# Side-chain preferences of a minibinder against a Knr4/Smi1-like domain

## The starting complex

The starting design was an 82-residue helical minibinder directed at a Knr4/Smi1-like domain-containing protein from Bacteroidota. All structures and effects described here were predicted computationally, and binding was never measured.

Target sequence: MNLLSQHLQFITKKSDHETLNKRFQTRYSYLPDDYLAFLKTYSLLTNQSDTTWFNSIADFNETNDENDFKWNEFEIQSLDAFDGDVEIEQEVKNFWNKHIPIILSVKKGYSYFAINVSEENFGKIYYGDEPEFEEAVLVSNSFTSFIEAIQNKSLKKEYLDLF

Starting binder sequence: SRRGRIRGLAMLLYLAEELLEEVERTGNRDPVSEVIDEYVPSPRVARQLKSHAAPYERQGLSAAEALRRVIEELEALIEALR

Structure prediction before any mutation:
């Protein structure tokens, strides 16, 4: 996993031993072991222009300046756009309860990769983008396979171009 | 955080660039605040972008020129934080 900085020229910093806080763990009680190990390795992992980055533990724990980009920014934008439509708001919340955004991008519009934490799809990696963030598509069956595919450049060109 | 702030500005910069292209393509003559409200689905994000555009709108600049000024401002803010 440490080859991301060498292969994709990511800017990286090693972990500062921060742990996921109780608020995050209440919402996401079980994480895939390979993803959790990865989270504990880096406190910063971003492309050269800082337009596509992995959410860190610090990002997930952040209690926020109102002007900062948030780890769950696209969930917030979806809820804000559908304010007052209770059924759609619940569908958005249901989606993000099952999907942890692991990579966020503003490089070519707004897009993300997320890891699913539901029983049915545990550990699978999905991609979504604006304007219908919650219409996600399967990209990989596990975090490890996904990272290997990035390193080996075996993902679709559209995904690789985000890095 | 510093990075959270850079990333928020980058989000707004992308949006300002897209809106400028749209205004130029359509010849939209509405004030920049109305253009932002028309095209930005999230009222929270719209308010952030309008906050940056408000001084230029008060000066009476067209939506296109206000957006050009916002783009320059956002680029400068991002660079200052790097």
């Amino acid at each position: 996993m440490n080859l991301l900085s060498q292969h994709l020229q990511f800017i990286t910093k090693k972990s500062d031993h921060e742990t996921l806080n109780k608020r995050f763990q209440t919402r996401y009680s079980y994480l895939p072991d390979d993803y959790l190990a990865f989270l504990k390795t880096y406190s910063l992992l971003t492309n050269q222009s800082d337009t596509t980055w992995f959410n860190s533990i610090a990002d997930f724990n952040e209690t926020n300046d109102e002007n900062d980009f948030k780890w769950n920014e696209f969930e917030i934008q979806s809820l804000d756009a559908f304010d007052g439509d209770v059924e759609i708001e619940q569908e958005v919340k249901n989606f993000w309860n099952k999907h942890i955004p692991i990579i966020l991008s503003v490089k070519k519009g707004y897009s993300y990769f997320a890891i699913n934490v539901s029983e049915e799809n545990f550990g699978k990696i999905y991609y979504g983008d604006e304007p219908e963030f919650e219409e996600a598509v399967l990209v990989s069956n596990s975090f490890t396979s996904f990272i290997e595919a990035i390193q080996n450049k075996s993902l679709k060109k559209e995904y690789l171009d985000l890095f | 955080s510093r990075r959270g702030r850079i990333r928020g500005l980058a989000m707004l910069l992308y949006l300002a660039e897209e809106l400028l292209e749209e205004v130029e393509r359509t010849g939209n003559r509405d004030p920049v605040s109305e253009v932002i409200d028309e095209y930005v689905p999230s009222p929270r994000v719209a308010r952030q972008l309008k906050s940056h555009a408000a001084p230029y709108e008060r000066q009476g600049l067209s939506a296109a020129e206000a957006l050009r000024r916002v783009i320059e401002e956002l680029e400068a803010l991002i660079e200052a934080l790097r």

The binder lay against a largely acidic surface. On its first helix, Arg3 and Arg7 reached the target's Asp50, Arg7 also paired with Asp59, and Met11 and Tyr14 met the region around the target's Tyr110. A second patch, binder residues 42 to 45, faced the target helix carrying Glu73, Gln77 and Asp80. Each mutant was made from, and compared with, the best design so far, termed the incumbent.

## The first helix

The first mutation, Y14Q, replaced a tyrosine that rested against the target's Lys108, Gly109 and Tyr110. It was predicted to be strongly detrimental to binding. Glutamine retained only the Gly109 contact, and the binder's Arg7 lost its salt bridge to target Asp59. In this background, removing the ring may have loosened the seating of the whole helix.

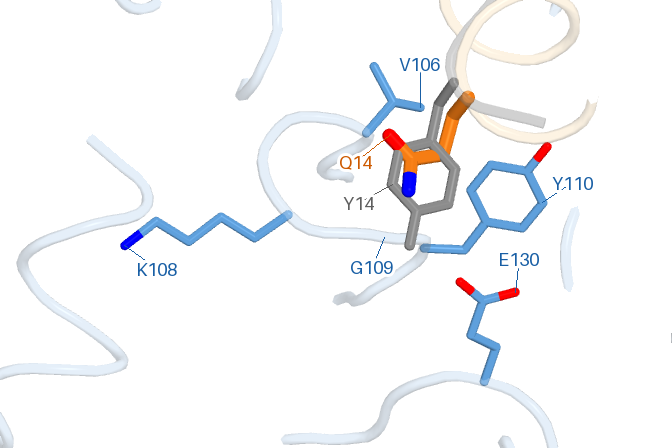
Y14Q beside target Lys108, Gly109 and Tyr110, with the old side chain in gray, the new one in orange and target residues in blue. Throughout, dashed lines are the polar contacts of just the one model drawn; the text counts only contacts that most of the models share.

R5H altered an arginine that only grazed the target's Asp68. With this mutation, the binder was expected to bind worse. Histidine brushed target Asn67 and Asp68, while the binder gained a hydrogen bond from Tyr14 to target Glu130 and a salt bridge from Arg47 to target Glu66. These gains did not explain the decline, which may have reflected the loss of positive charge near an acidic loop.

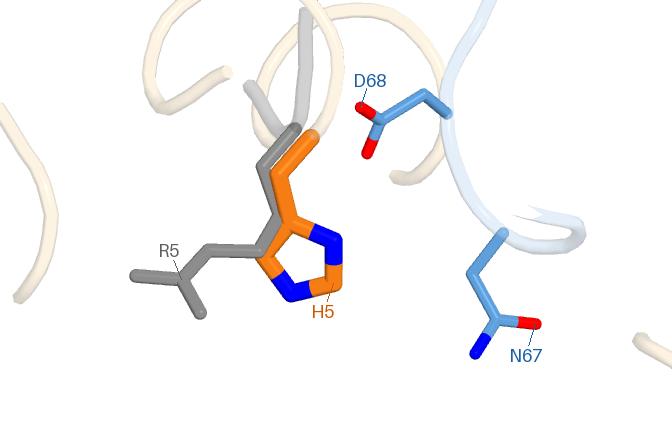
R5H with target Asn67 and Asp68.

Met11, the site of M11F, nestled among the target's Phe69, Glu73 and Tyr110 and made a backbone hydrogen bond with the last. The binder bearing phenylalanine was predicted to hold the target far less well than the incumbent. No reliable placement emerged, suggesting that a site suited to a flexible methionine could not accommodate a rigid ring.

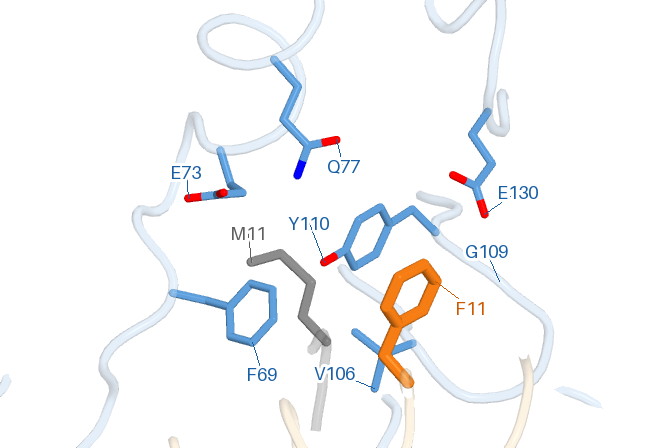
M11F among target Phe69, Glu73, Val106 and Tyr110.

R7F exchanged the arginine that formed salt bridges with the target's Asp50 and Asp59 while lying against Trp53 and Phe69. Following this mutation, modelled binding was far weaker, and the binder's position became uncertain. Phenylalanine could in principle have met the aromatic neighbors, but it offered the aspartates no countercharge.

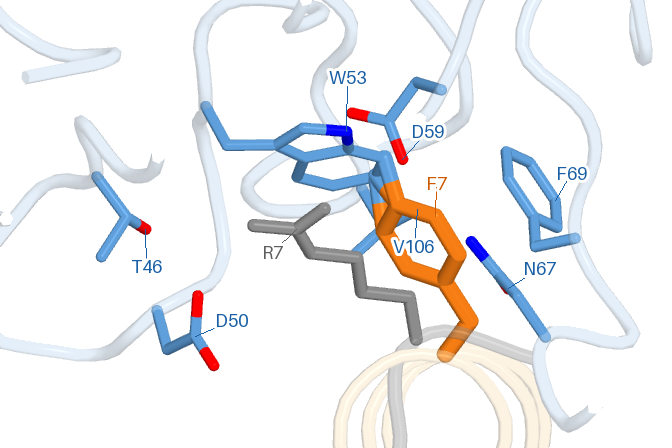
R7F with target Asp50, Trp53, Asp59 and Phe69.

## The loop before the third helix

P41G replaced a proline in marginal contact with the target's Ala81. The mutant showed a large reduction in computed affinity. Glycine remained just as peripheral. The binder's Leu15 now met target Tyr110 and its Arg44 hydrogen-bonded to the backbone of target Glu66, but the Arg7 salt bridge to Asp59 disappeared. Proline restricts the backbone whereas glycine frees it, so the original residue probably held the neighboring contact patch in shape.

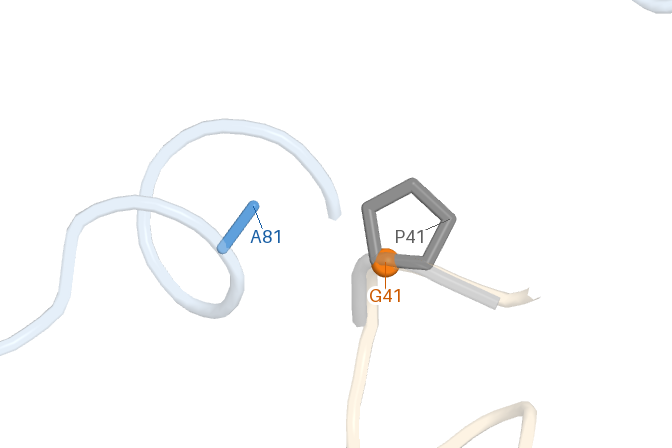
P41G near target Ala81.

## The face and edges of the first helix

G8V added a branched side chain where glycine had lightly touched the target's Asn67 and Phe69. The predicted result was much looser binding. Valine pressed against Phe69, and the binder's Ser1 and Arg3 gained contacts with target Glu66 and Asp50, respectively. However, Gly4 lost its backbone hydrogen bond to target Phe69, Arg7 its bridge to Asp59, and Met11 its contact with Glu73. The added bulk apparently displaced the helix.

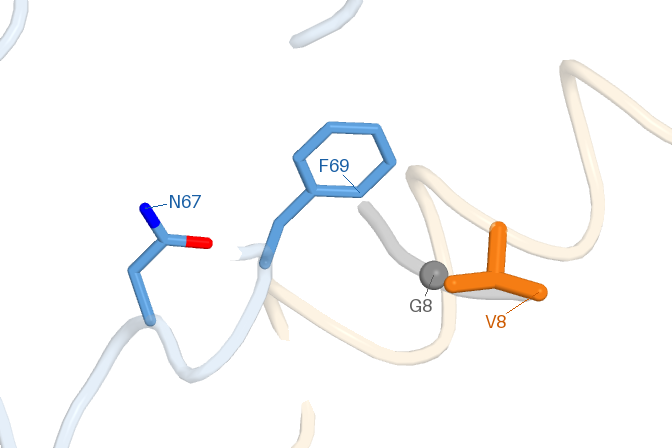
G8V with target Asn67 and Phe69.

G4N concerned the glycine one turn earlier, whose backbone was hydrogen-bonded to that of the target's Phe69. The mutation was predicted to be beneficial, and this mutant became the incumbent. Asparagine preserved the backbone bond, lay against target Asp68 and added hydrogen bonds to Asp59 and Glu62. Its short amide seemed well suited to donating hydrogen bonds to carboxylates that glycine could not reach.

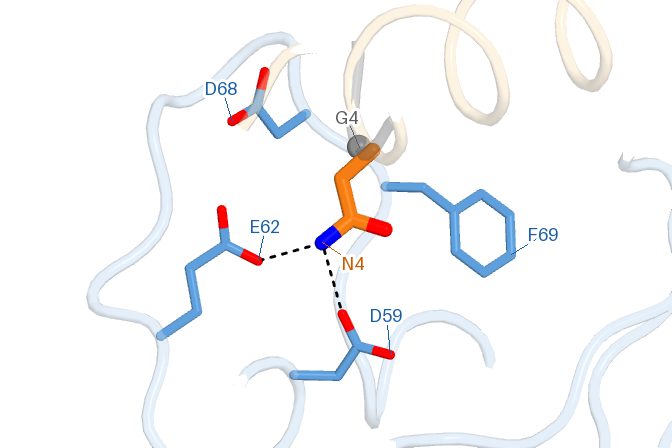
G4N with target Asp59, Glu62, Asp68 and Phe69.

Y14Q was then made on the design carrying Asn4, in which the tyrosine still rested against the target's Lys108, Gly109 and Tyr110. This time the binder was expected to bind better, and G4N/Y14Q became the incumbent. Glutamine again touched only Gly109, and the binder's Glu18 came close to the like-charged target Glu130, neither of which explained the gain. The Arg7 bridge to Asp59 survived, however, so Asn4 may have secured the helix enough to make the ring dispensable.

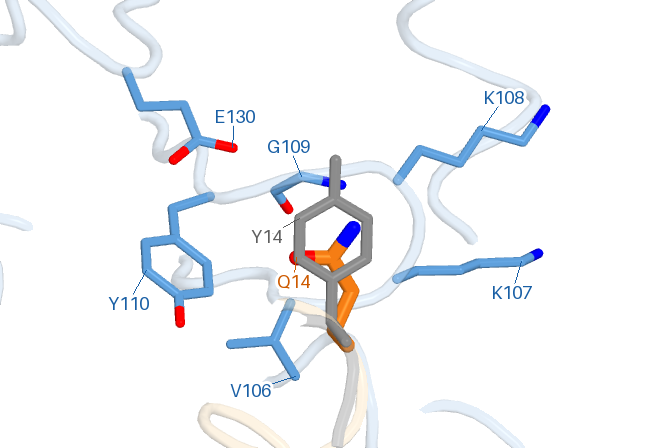
Y14Q in the G4N background, beside target Lys108, Gly109, Tyr110 and Glu130.

R5I changed an arginine that now lay against the target's Asn67. The binder bearing isoleucine was predicted to adhere far less well than the incumbent. The new side chain only skimmed target Asp68, and the binder's Asn4 lost its hydrogen bond to Asp59. As with histidine, the result suggested that this acidic loop preferred a long, positively charged neighbor.

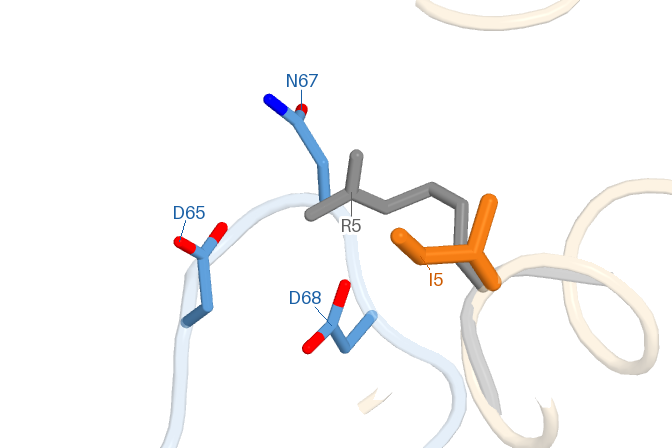
R5I with target Asp65, Asn67 and Asp68.

## The two main contact patches

R44F replaced the third-helix arginine that formed a salt bridge with the target's Glu73 and a backbone hydrogen bond with Asp80, though it also sat near the like-charged Lys70. Following this mutation, the target was predicted to be bound far more weakly. No dependable arrangement of the complex was found. Pairing with Glu73 probably mattered more than any repulsion from Lys70.

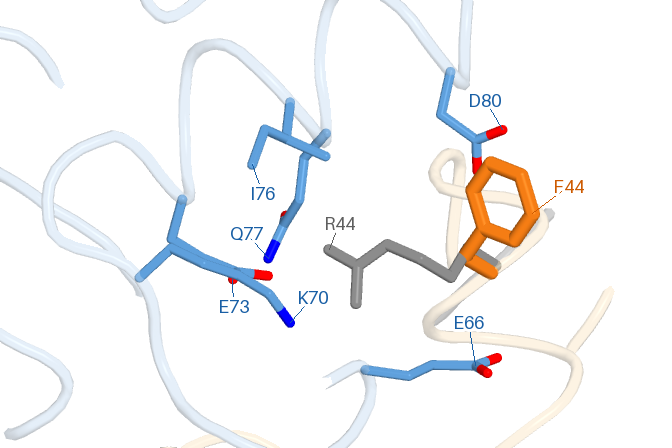
R44F, laid onto the earlier design's pose, with target Lys70, Glu73, Ile76 and Asp80.

Back on the first helix, Q14H altered the glutamine that touched the target's Gly109. The mutation sharply reduced computed affinity. Histidine hydrogen-bonded to the Gly109 backbone and contacted both Gly109 and Tyr110, but the binder's Met11 lost its contact with target Val106. The local gains may have come at the cost of shifting that methionine.

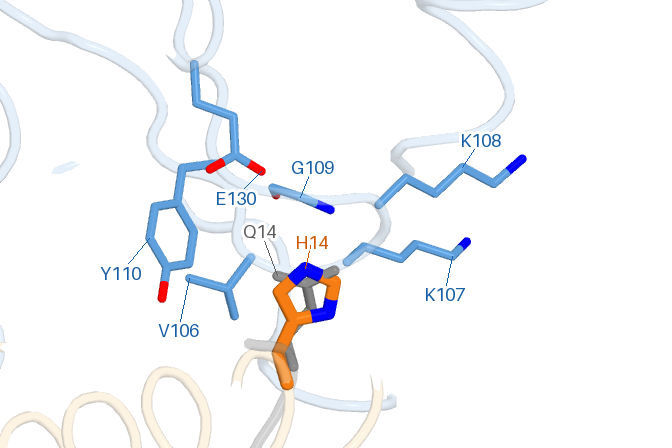
Q14H beside target Val106, Gly109 and Tyr110.

R7I returned to the arginine held between the target's Asp50, Asp59, Trp53 and Phe69. Introducing isoleucine gave much looser predicted binding. The binder adopted a different pose, with Ile7 against target Asp68, Phe69 and Val106. Since neither an aromatic nor an aliphatic residue could stand in for arginine, its salt bridges probably helped to fix the binder's orientation.

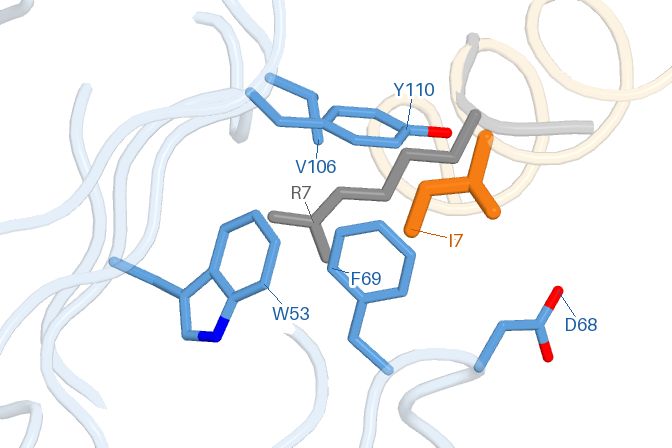
R7I with target Asp68, Phe69 and Val106, the old binder laid onto the new pose.

## The third helix and its approach

S51D placed a negative charge on the third helix, at a serine with no persistent target contact. It was predicted to be beneficial for binding, and G4N/Y14Q/S51D became the incumbent. The aspartate made no lasting contact either, so the interface offered no explanation. An effect within the binder itself was possible.

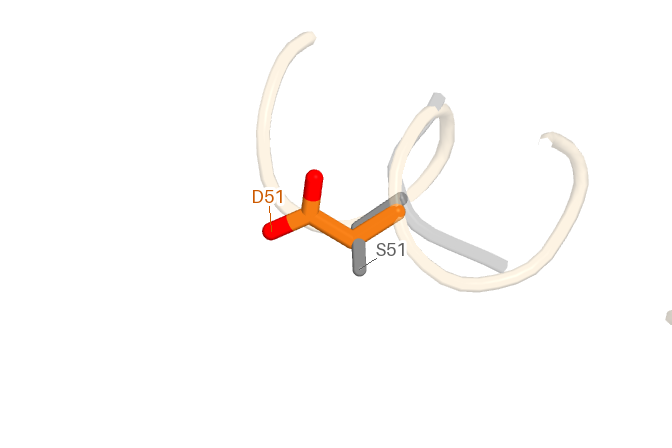
S51D, with no target residue close enough to be drawn.

S42D made the same exchange at a loop serine that touched the target's Gln77 and hydrogen-bonded to Asp80. With this mutation, the binder was expected to bind far worse. Aspartate stayed against Asp80, setting like charges together where the hydrogen bond had been. The binder's Arg44 lost its backbone bond to Asp80, and both Asn4 and Arg7 lost their links to target Asp59. Local repulsion seemed to have disturbed both patches.

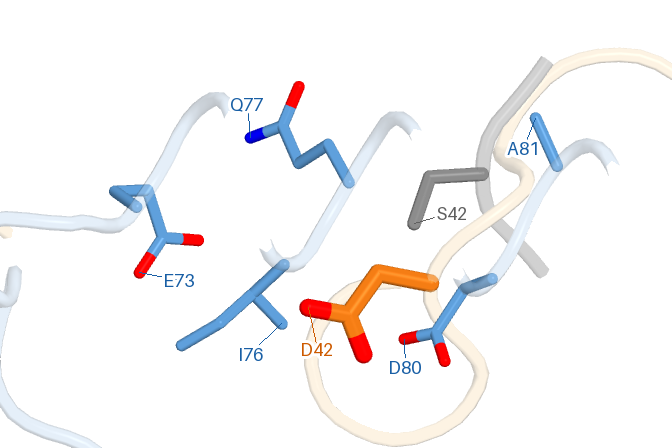
S42D with target Gln77, Asp80 and Ala81.

## The amino terminus and the flanks of the first helix

S1N changed the terminal serine, which made backbone hydrogen bonds with the target's Glu62 and Asp68. The mutant was predicted to hold the target about as well as the incumbent, which was retained. The Asp68 bond persisted, while the Glu62 bond and the link from binder Asn4 to target Asp59 were lost. A terminus working mainly through its backbone may have been relatively indifferent to its side chain.

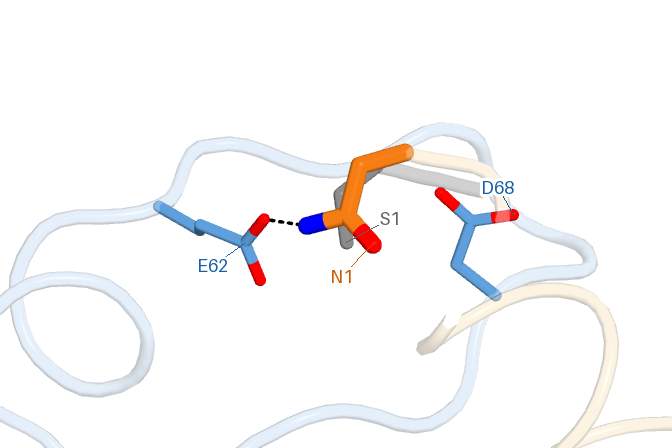
S1N with target Glu62 and Asp68.

A10S added a hydroxyl group to an alanine at the fringe of the target's Val106. Modelled binding afterwards was essentially unchanged, and the mutation was not kept. Serine touched Val106 just as lightly, suggesting that either small residue fitted.

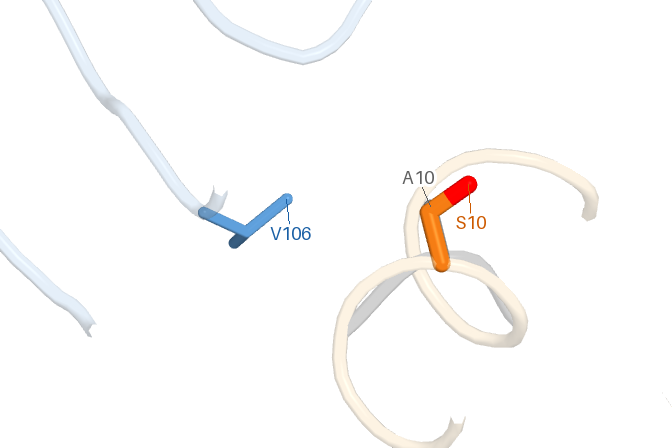
A10S near target Val106.

R3Q replaced an arginine that lay against the target's Leu44 and formed a salt bridge with Asp50. The mutation was roughly neutral for computed affinity, and the incumbent stood. Glutamine only grazed those residues. The bridge was perhaps expendable because the binder's Arg7 also engaged Asp50.

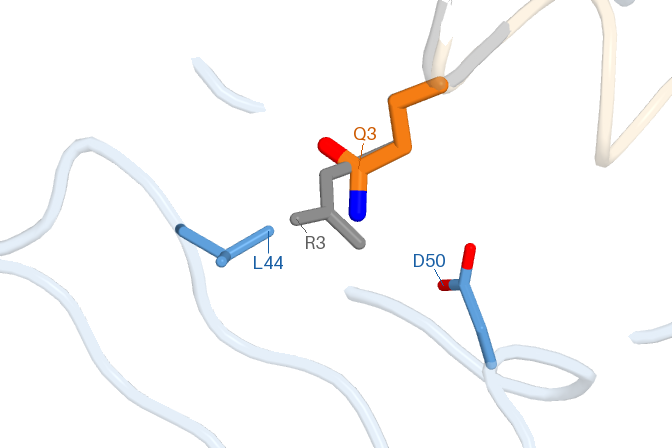
R3Q with target Leu44 and Asp50.

E18S altered the glutamate lying near the target's similarly charged Glu130. Predicted binding held steady, and the mutation was not carried forward. Serine made no stable target contact, so the repulsion it removed had probably been weak.

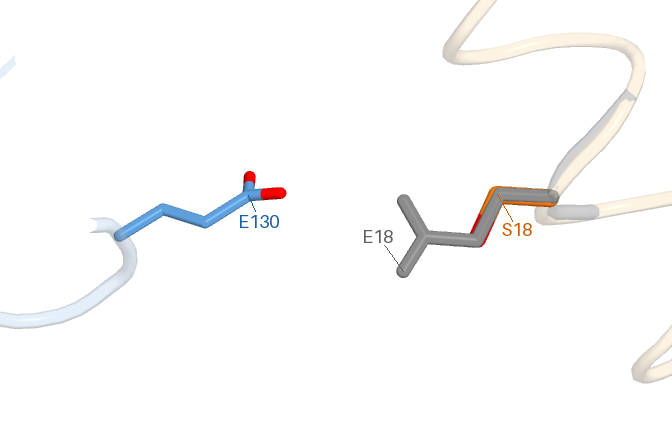
E18S near target Glu130.

## What the interface favored

The best design overall was G4N/Y14Q/S51D, which had a confidently modelled interface and was predicted to bind far better than the starting design.

Final binder sequence: SRRNRIRGLAMLLQLAEELLEEVERTGNRDPVSEVIDEYVPSPRVARQLKDHAAPYERQGLSAAEALRRVIEELEALIEALR

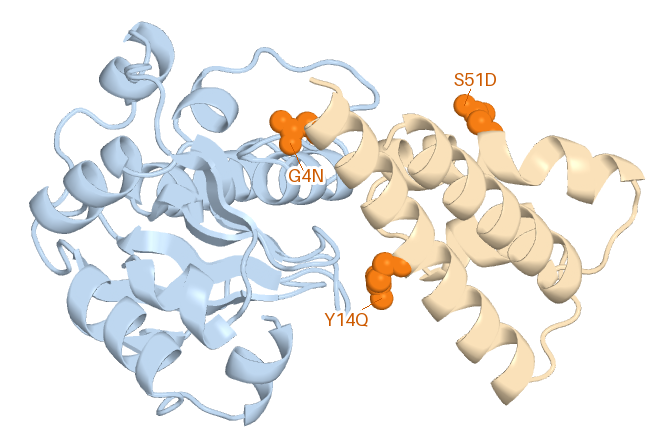
The final complex, with the target in pale blue, the binder in pale orange and the side chains that differ from the start as orange spheres.

The predictions favored a first helix anchored by Arg7 between the target's Asp50 and Asp59, a flexible hydrophobic Met11 against the target's Phe69 and Tyr110, and a hydrogen-bonding Asn4 facing its Asp59 and Glu62. They also favored arginine at binder position 5 and glycine at position 8. At position 14, glutamine was preferred to tyrosine only once Asn4 was present. In the second patch, the binder was best served by Pro41, a neutral hydrogen-bonding Ser42 beside target Asp80, and Arg44 paired with target Glu73. Asp51 helped for reasons that remained unclear, while positions 1, 3, 10 and 18 tolerated the polar replacements tried.

The predictions argued against hydrophobic replacements for Arg5, Arg7 or Arg44, added bulk at position 8, phenylalanine at 11, histidine at 5 or 14, glycine at 41, and a negative charge facing the target's Asp80. New local contacts were of little value when the established anchors shifted to accommodate them.